# An antibody Fv against a FecR domain protein

The starting design was an antibody Fv, with heavy (HC) and light (LC) chains each numbered sequentially. Its target was a FecR protein domain-containing protein from Pseudomonadota.

Target: MIKAHWAALCTLLAFSVQAAEPAGMIKVASGEVSIERGGKRLPAVVGSIIEIADKLRTGTNGSVGVTLRDNTLLSAGPNSVLVIDKFAFDHATQDGHMSIGIRKGTLSVASGKIAKRTPESVDFHTPTSVLGVRGTEFVVEVVGDRDE

Starting design: VH: QVQLQQSDAELVKPGASVKISCKASGYNLTYRAVHWVKQKPEQGLEWIGYIASPFNIIKYNEKFKGKATLTADKSSSTAYMQLNSLTSEDSAVYFCKMGGYPYWGQGTTLTVSS VL: DIVMTQSQKFMSTSLGNRVSVTCKASQNVKKQLAWFQQKPGQSPKTLIYSASNRFSGVPDRFTGSGSGTDFTLTINNVQSEDLAEYFCQQLNEEPYTFGGGTKLEIK

Every structure and binding verdict here came from computation, not from experiment.

The Fv sat across several target strands and the C-terminal tail. In CDR-H1, HC Arg32 lay against target Gly105 and Thr106, and the HC Ala33 backbone hydrogen-bonded to target Glu141. CDR-H2 covered the strands around target Ser108 and Val139, while CDR-H3 and LC Tyr49, Phe55 and Ser56 met the tail between target Val143 and Asp147.

Each step was compared with the reference, the best design up to that point.

## Step 1: HC Gly100Asn, LC Tyr49Arg and LC Ser56Lys

Changing HC glycine 100 to asparagine, LC tyrosine 49 to arginine and LC serine 56 to lysine made the modelled interaction far weaker. The original residues had all held the tail: Gly100 and Ser56 through backbone hydrogen bonds to target Gly144 and Asp145, respectively, and Tyr49 against target Val143 and Gly144. The variant had no reliable pose, and no single substitution could be blamed.

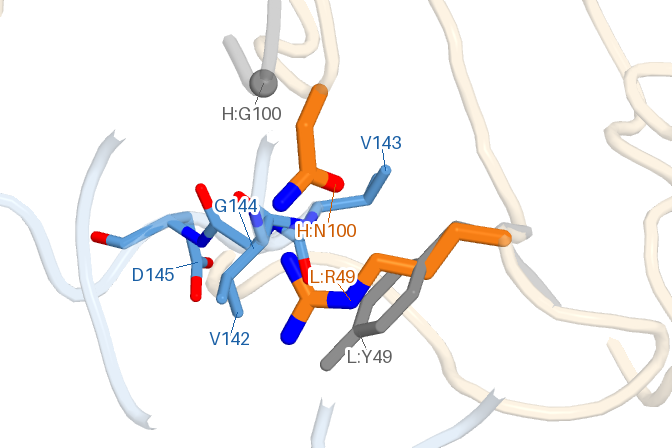
HC Gly100Asn and LC Tyr49Arg near target Val142 to Asp145, with old side chains gray, new ones orange and target residues blue. Only one of the repeated predictions is pictured each time, with dashes for its possible hydrogen bonds; some don't hold up in repeat predictions, and the text doesn't count them.

## Step 2: HC Tyr31Asp

HC tyrosine 31 to aspartate gave a better predicted binder and became the reference. Both side chains rested on target Pro78, so that contact needed no aromatic ring. Elsewhere, HC Tyr101 let go of target Asp147, and LC Phe55 of target Asp145. These contacts did not explain the gain.

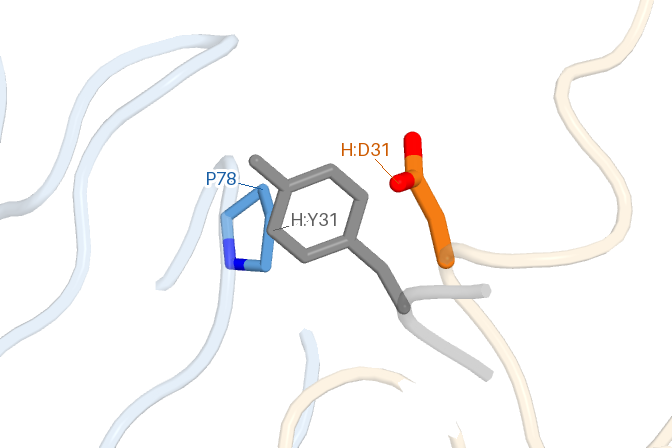
HC Tyr31Asp beside target Pro78.

## Step 3: HC Gly100Leu

With HC glycine 100 changed to leucine, computed binding fell sharply. Glycine had bonded backbone to backbone with target Gly144, whereas leucine yielded no dependable pose. In this CDR-H3 setting, a bulky side chain may have prevented that close approach.

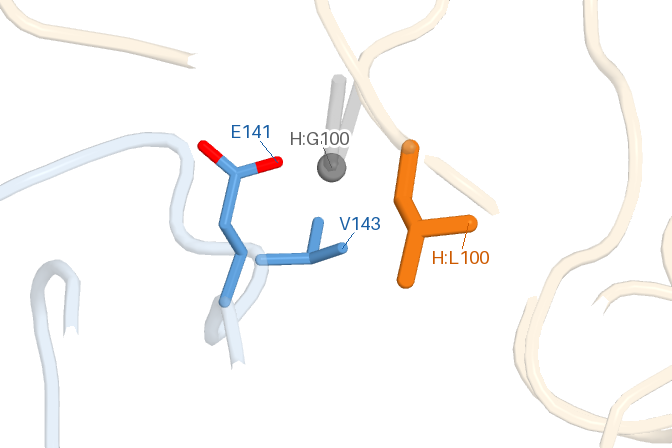
HC Gly100Leu with target Glu141 and Val143.

## Step 4: HC Gly100Leu, HC Pro102Ala and LC Leu91Ala

Combining HC glycine 100 to leucine, HC proline 102 to alanine and LC leucine 91 to alanine scored about level with the reference, which was retained. Leu100 lacked the bond to target Gly144 and only grazed target Arg134. Position 102 made no lasting contact either way, and LC 91 kept its backbone bond to Arg134.

HC Tyr101 left the tail, but HC Arg32 gained a salt bridge to target Glu141 and LC Gln32 a hydrogen bond to Arg134. One or both alanines evidently offset the cost of leucine, perhaps by providing room or flexibility.

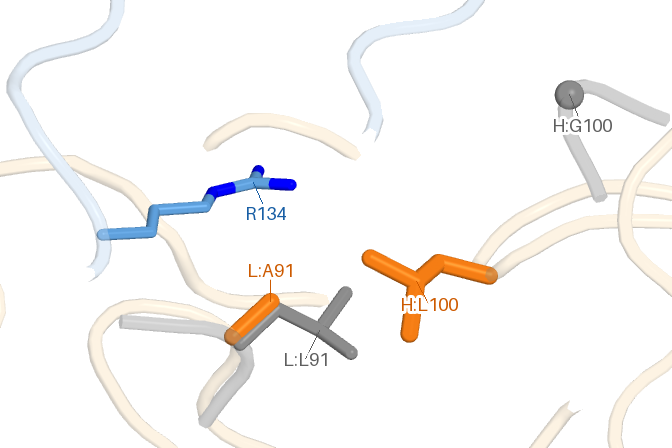
HC Gly100Leu and LC Leu91Ala around target Arg134.

## Step 5: HC Arg32Gln

HC arginine 32 to glutamine left the Fv much less likely to bind, by the model. Arginine had lain against target Thr106 and hydrogen-bonded to the backbone of target Val142. Glutamine, which gave no trustworthy pose, may have lacked the reach or positive charge suited to this acidic neighborhood.

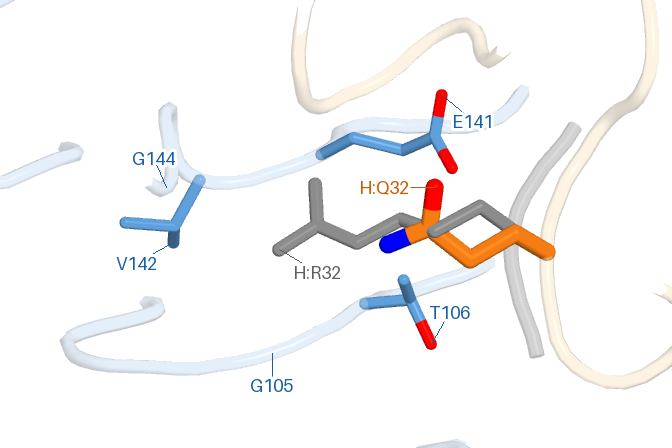
HC Arg32Gln among target Thr106, Glu141 and Val142.

## Step 6: HC Tyr101Ile

Substituting HC tyrosine 101 with isoleucine left computed binding essentially unchanged, and the reference stood. The ring had covered target Gly144 and Asp145, which isoleucine merely brushed. New contacts may have compensated: HC Ile57 met target Val139, and LC Ser50 and Asn53 engaged target Thr128.

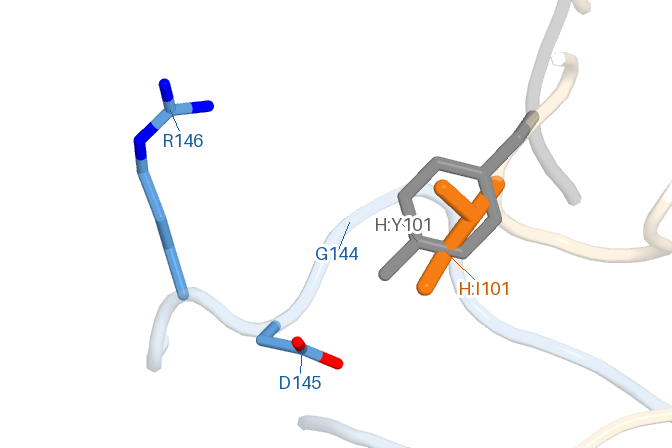
HC Tyr101Ile alongside target Gly144, Asp145 and Arg146.

## Step 7: HC Ala33His

HC alanine 33 to histidine scored far below the reference. Alanine had sat close enough to bond to target Glu141 through its backbone. No convincing pose emerged with histidine, suggesting that its ring was too large for the space.

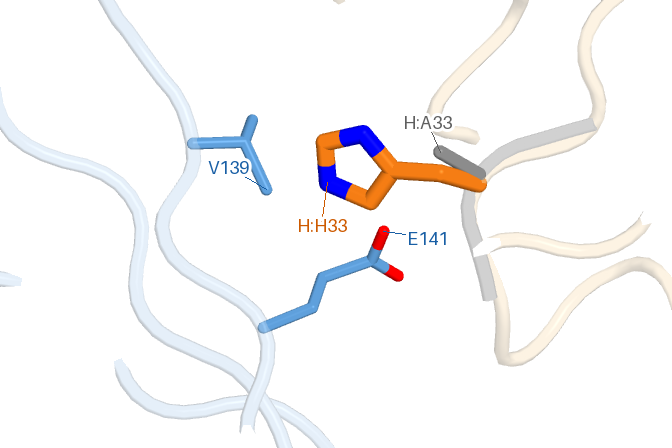
HC Ala33His near target Val139 and Glu141.

## Step 8: LC Tyr49Trp

The modelled interaction weakened when LC tyrosine 49 became tryptophan. Either residue at this framework position hydrogen-bonded to target Thr128 and lay against it and target Val143. HC Arg32 gained contact with target Glu141, while HC Tyr101 lost target Asp145. The larger ring may have nudged the tail, though the contacts gave no clear cause.

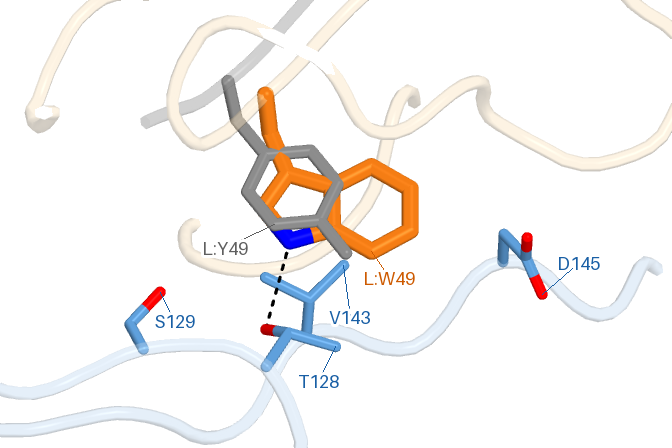
LC Tyr49Trp with target Thr128, Ser129, Val143 and Asp145.

## Step 9: HC Ala33Ser

Computed binding went up with HC alanine 33 to serine, and this variant became the reference. Serine preserved the backbone bond to target Glu141 and added one from its side chain. A hydroxyl probably suited this spot because it could reach the carboxylate with little extra bulk. HC Ile57 also settled against target Val139, and LC Ser50 bonded to target Thr128.

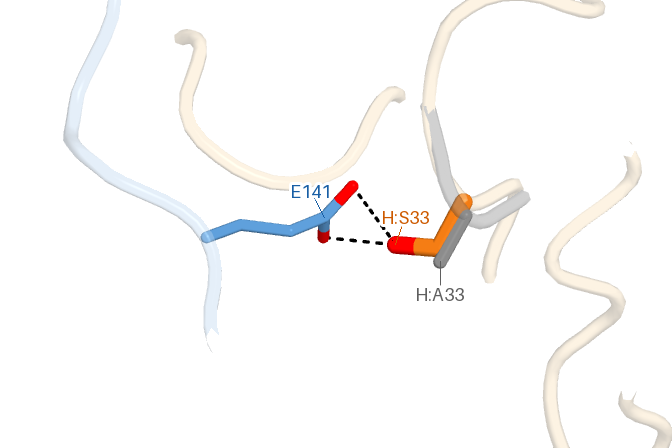
HC Ala33Ser next to target Glu141.

## Step 10: HC Arg32Lys, HC Phe55Leu and LC Gln32Leu

Together, HC arginine 32 to lysine, HC phenylalanine 55 to leucine and LC glutamine 32 to leucine produced a poorer predicted binder. Lysine kept the bond to target Val142, traded target Thr106 for Glu141, and formed a salt bridge with target Asp145. HC Leu55 covered less of the strand surface than phenylalanine, losing target Gly77, Leu107 and Val139. LC 32 stayed against target Leu131. The loss could not be assigned to any one substitution.

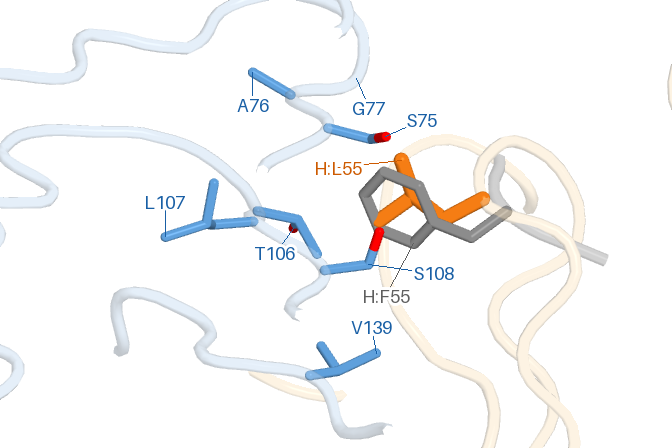
HC Phe55Leu over target Ser75 to Gly77, Thr106 to Ser108 and Val139.

## Step 11: LC Tyr49Gly

LC tyrosine 49 to glycine made little difference to predicted binding and was not kept. The ring's contacts with target Thr128 and Val143 vanished, but LC Asn53 bonded to the Thr128 backbone. HC Arg32 shifted from target Thr106 to Glu141, HC Ile57 left target Val139, and HC Lys59 exchanged its bond to the target Glu137 backbone for a salt bridge. The interface apparently readjusted around the missing ring.

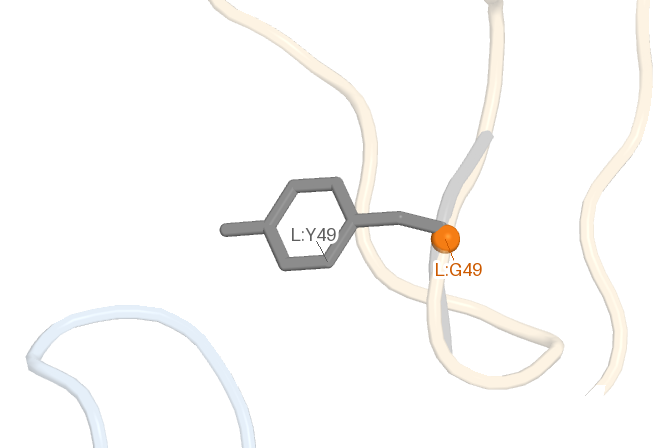
LC Tyr49Gly, with no target residue close enough to be drawn.

## Step 12: HC Arg32Leu

Changing HC arginine 32 to leucine gave a much poorer predicted binder. Leucine could not reproduce arginine's side-chain bond to target Val142, and no reliable pose was found. Since lysine had preserved a pose and glutamine had not, a long, positive side chain seemed important here.

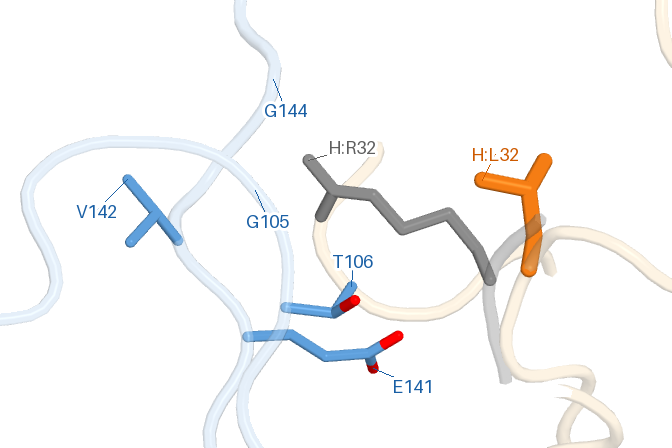
HC Arg32Leu among target Thr106, Glu141 and Val142.

## Step 13: HC Phe55Ser

With HC phenylalanine 55 changed to serine, the modelled interaction held roughly steady, as did the reference. Broad packing over the strands gave way to a hydrogen bond with target Ser108. The HC Asp31 backbone bonded to target Thr106, HC Tyr50 bonded to the target Val139 backbone, and HC Ile57 reached Ser108. HC Arg32 lost Thr106, and LC Ser50 lost target Ser129. On this partly polar surface, hydrogen bonds could apparently stand in for the ring.

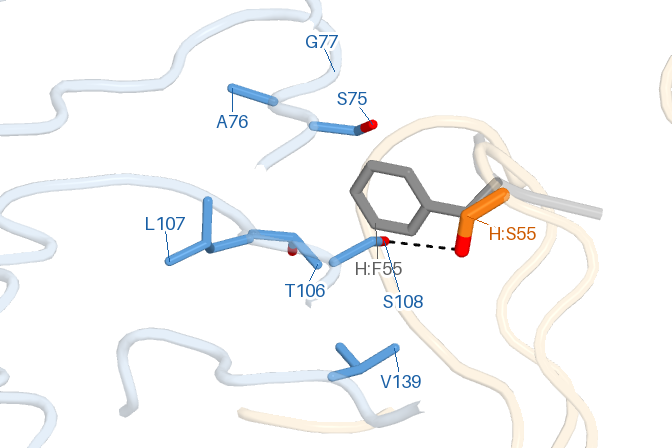
HC Phe55Ser over target Ser75, Thr106, Ser108 and Val139.

## Step 14: HC Ser33Arg

HC serine 33 to arginine drove computed binding steeply down. Serine had held target Glu141 through both backbone and side chain, while arginine gave no credible pose. As with histidine, size probably outweighed any attraction to the carboxylate.

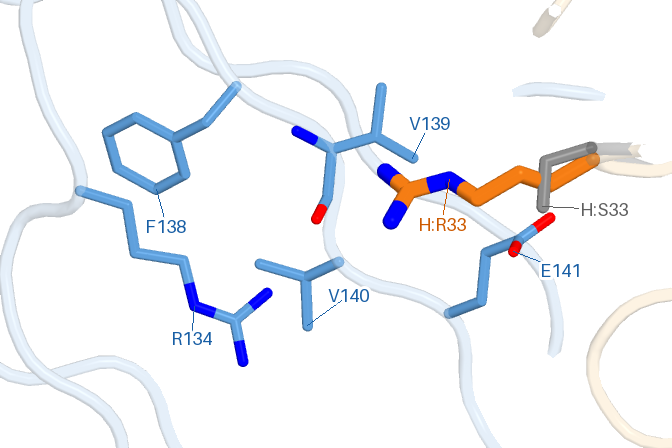
HC Ser33Arg near target Arg134 and Phe138 to Glu141.

## Step 15: LC Tyr49Ser

LC tyrosine 49 to serine scored on a par with the reference and was set aside. Serine lost target Thr128 and only skimmed target Val143. LC Ser50 lost its bonds to target Thr128 and Ser129, and HC Ile57 left target Val139, while HC Lys59 gained a salt bridge to target Glu137. Again the ring appeared dispensable.

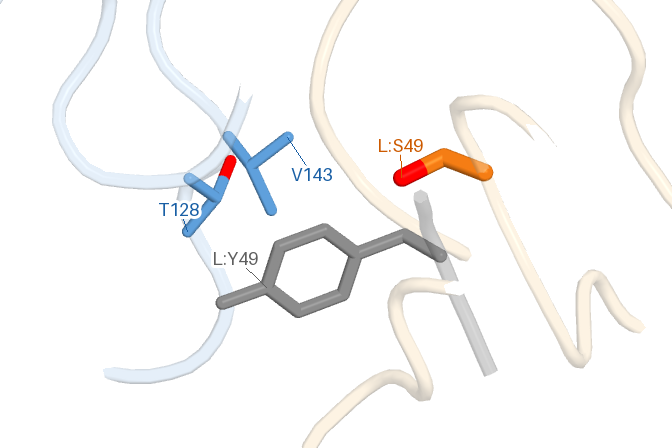
LC Tyr49Ser beside target Thr128 and Val143.

## Step 16: HC Pro54Gln, HC Tyr101Phe and LC Tyr96Glu

Changing HC proline 54 to glutamine, HC tyrosine 101 to phenylalanine and LC tyrosine 96 to glutamate strengthened the modelled interaction, making this the reference. Proline had rested on target Pro78, whereas glutamine's amide hydrogen-bonded to target Thr106. Phe101 kept target Gly144 and added Arg146. LC Tyr96 had scarcely reached target Arg134, and glutamate formed no persistent contact. The added contacts plausibly helped, but no substitution was tested alone.

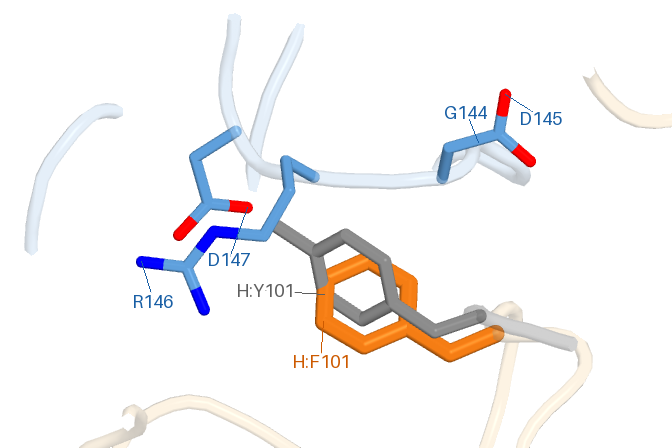
HC Tyr101Phe along target Gly144 to Asp147.

## The resulting design

The best design overall carried HC Asp31, Ser33, Gln54 and Phe101 with LC Glu96. It scored far above the start, with a confidently predicted interface.

Final design: VH: QVQLQQSDAELVKPGASVKISCKASGYNLTDRSVHWVKQKPEQGLEWIGYIASQFNIIKYNEKFKGKATLTADKSSSTAYMQLNSLTSEDSAVYFCKMGGFPYWGQGTTLTVSS VL: DIVMTQSQKFMSTSLGNRVSVTCKASQNVKKQLAWFQQKPGQSPKTLIYSASNRFSGVPDRFTGSGSGTDFTLTINNVQSEDLAEYFCQQLNEEPETFGGGTKLEIK

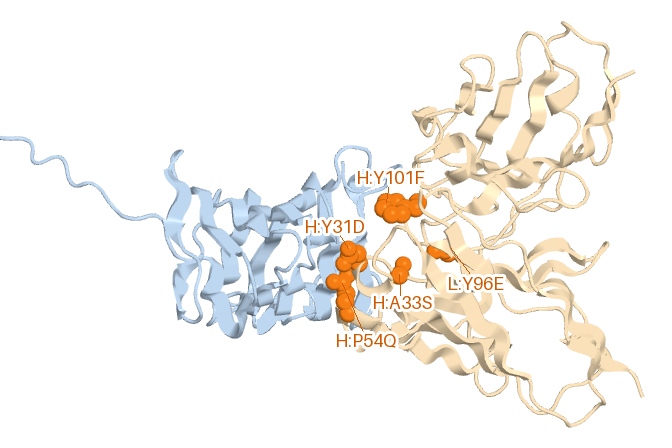
The whole final complex, with the target pale blue, the binder pale orange and side chains that differ from the start as orange spheres.

## What this target wants

The predictions favored a close fit around target Glu141 and Val142, with a long, positive side chain at HC 32, preferably arginine, and a small one at HC 33, preferably serine. Glycine at HC 100 suited the backbone pairing with target Gly144, and leucine was tolerated only alongside other substitutions. Aspartate was preferred to tyrosine at HC 31, while HC Gln54, HC Phe101 and LC Glu96 were supported only as a set.

HC Tyr50, Phe55, Ile57 and Lys59 carried the modelled contact with the strands. LC Phe55 and Ser56 held the tail, and the LC Leu91 and Asn92 backbones held target Arg134. Rings proved optional in the model at HC 55, HC 101 and LC 49. The predictions argued against tryptophan at LC 49 and, most strongly, against neutral replacements at HC 32, bulky residues at HC 33 and leucine alone at HC 100.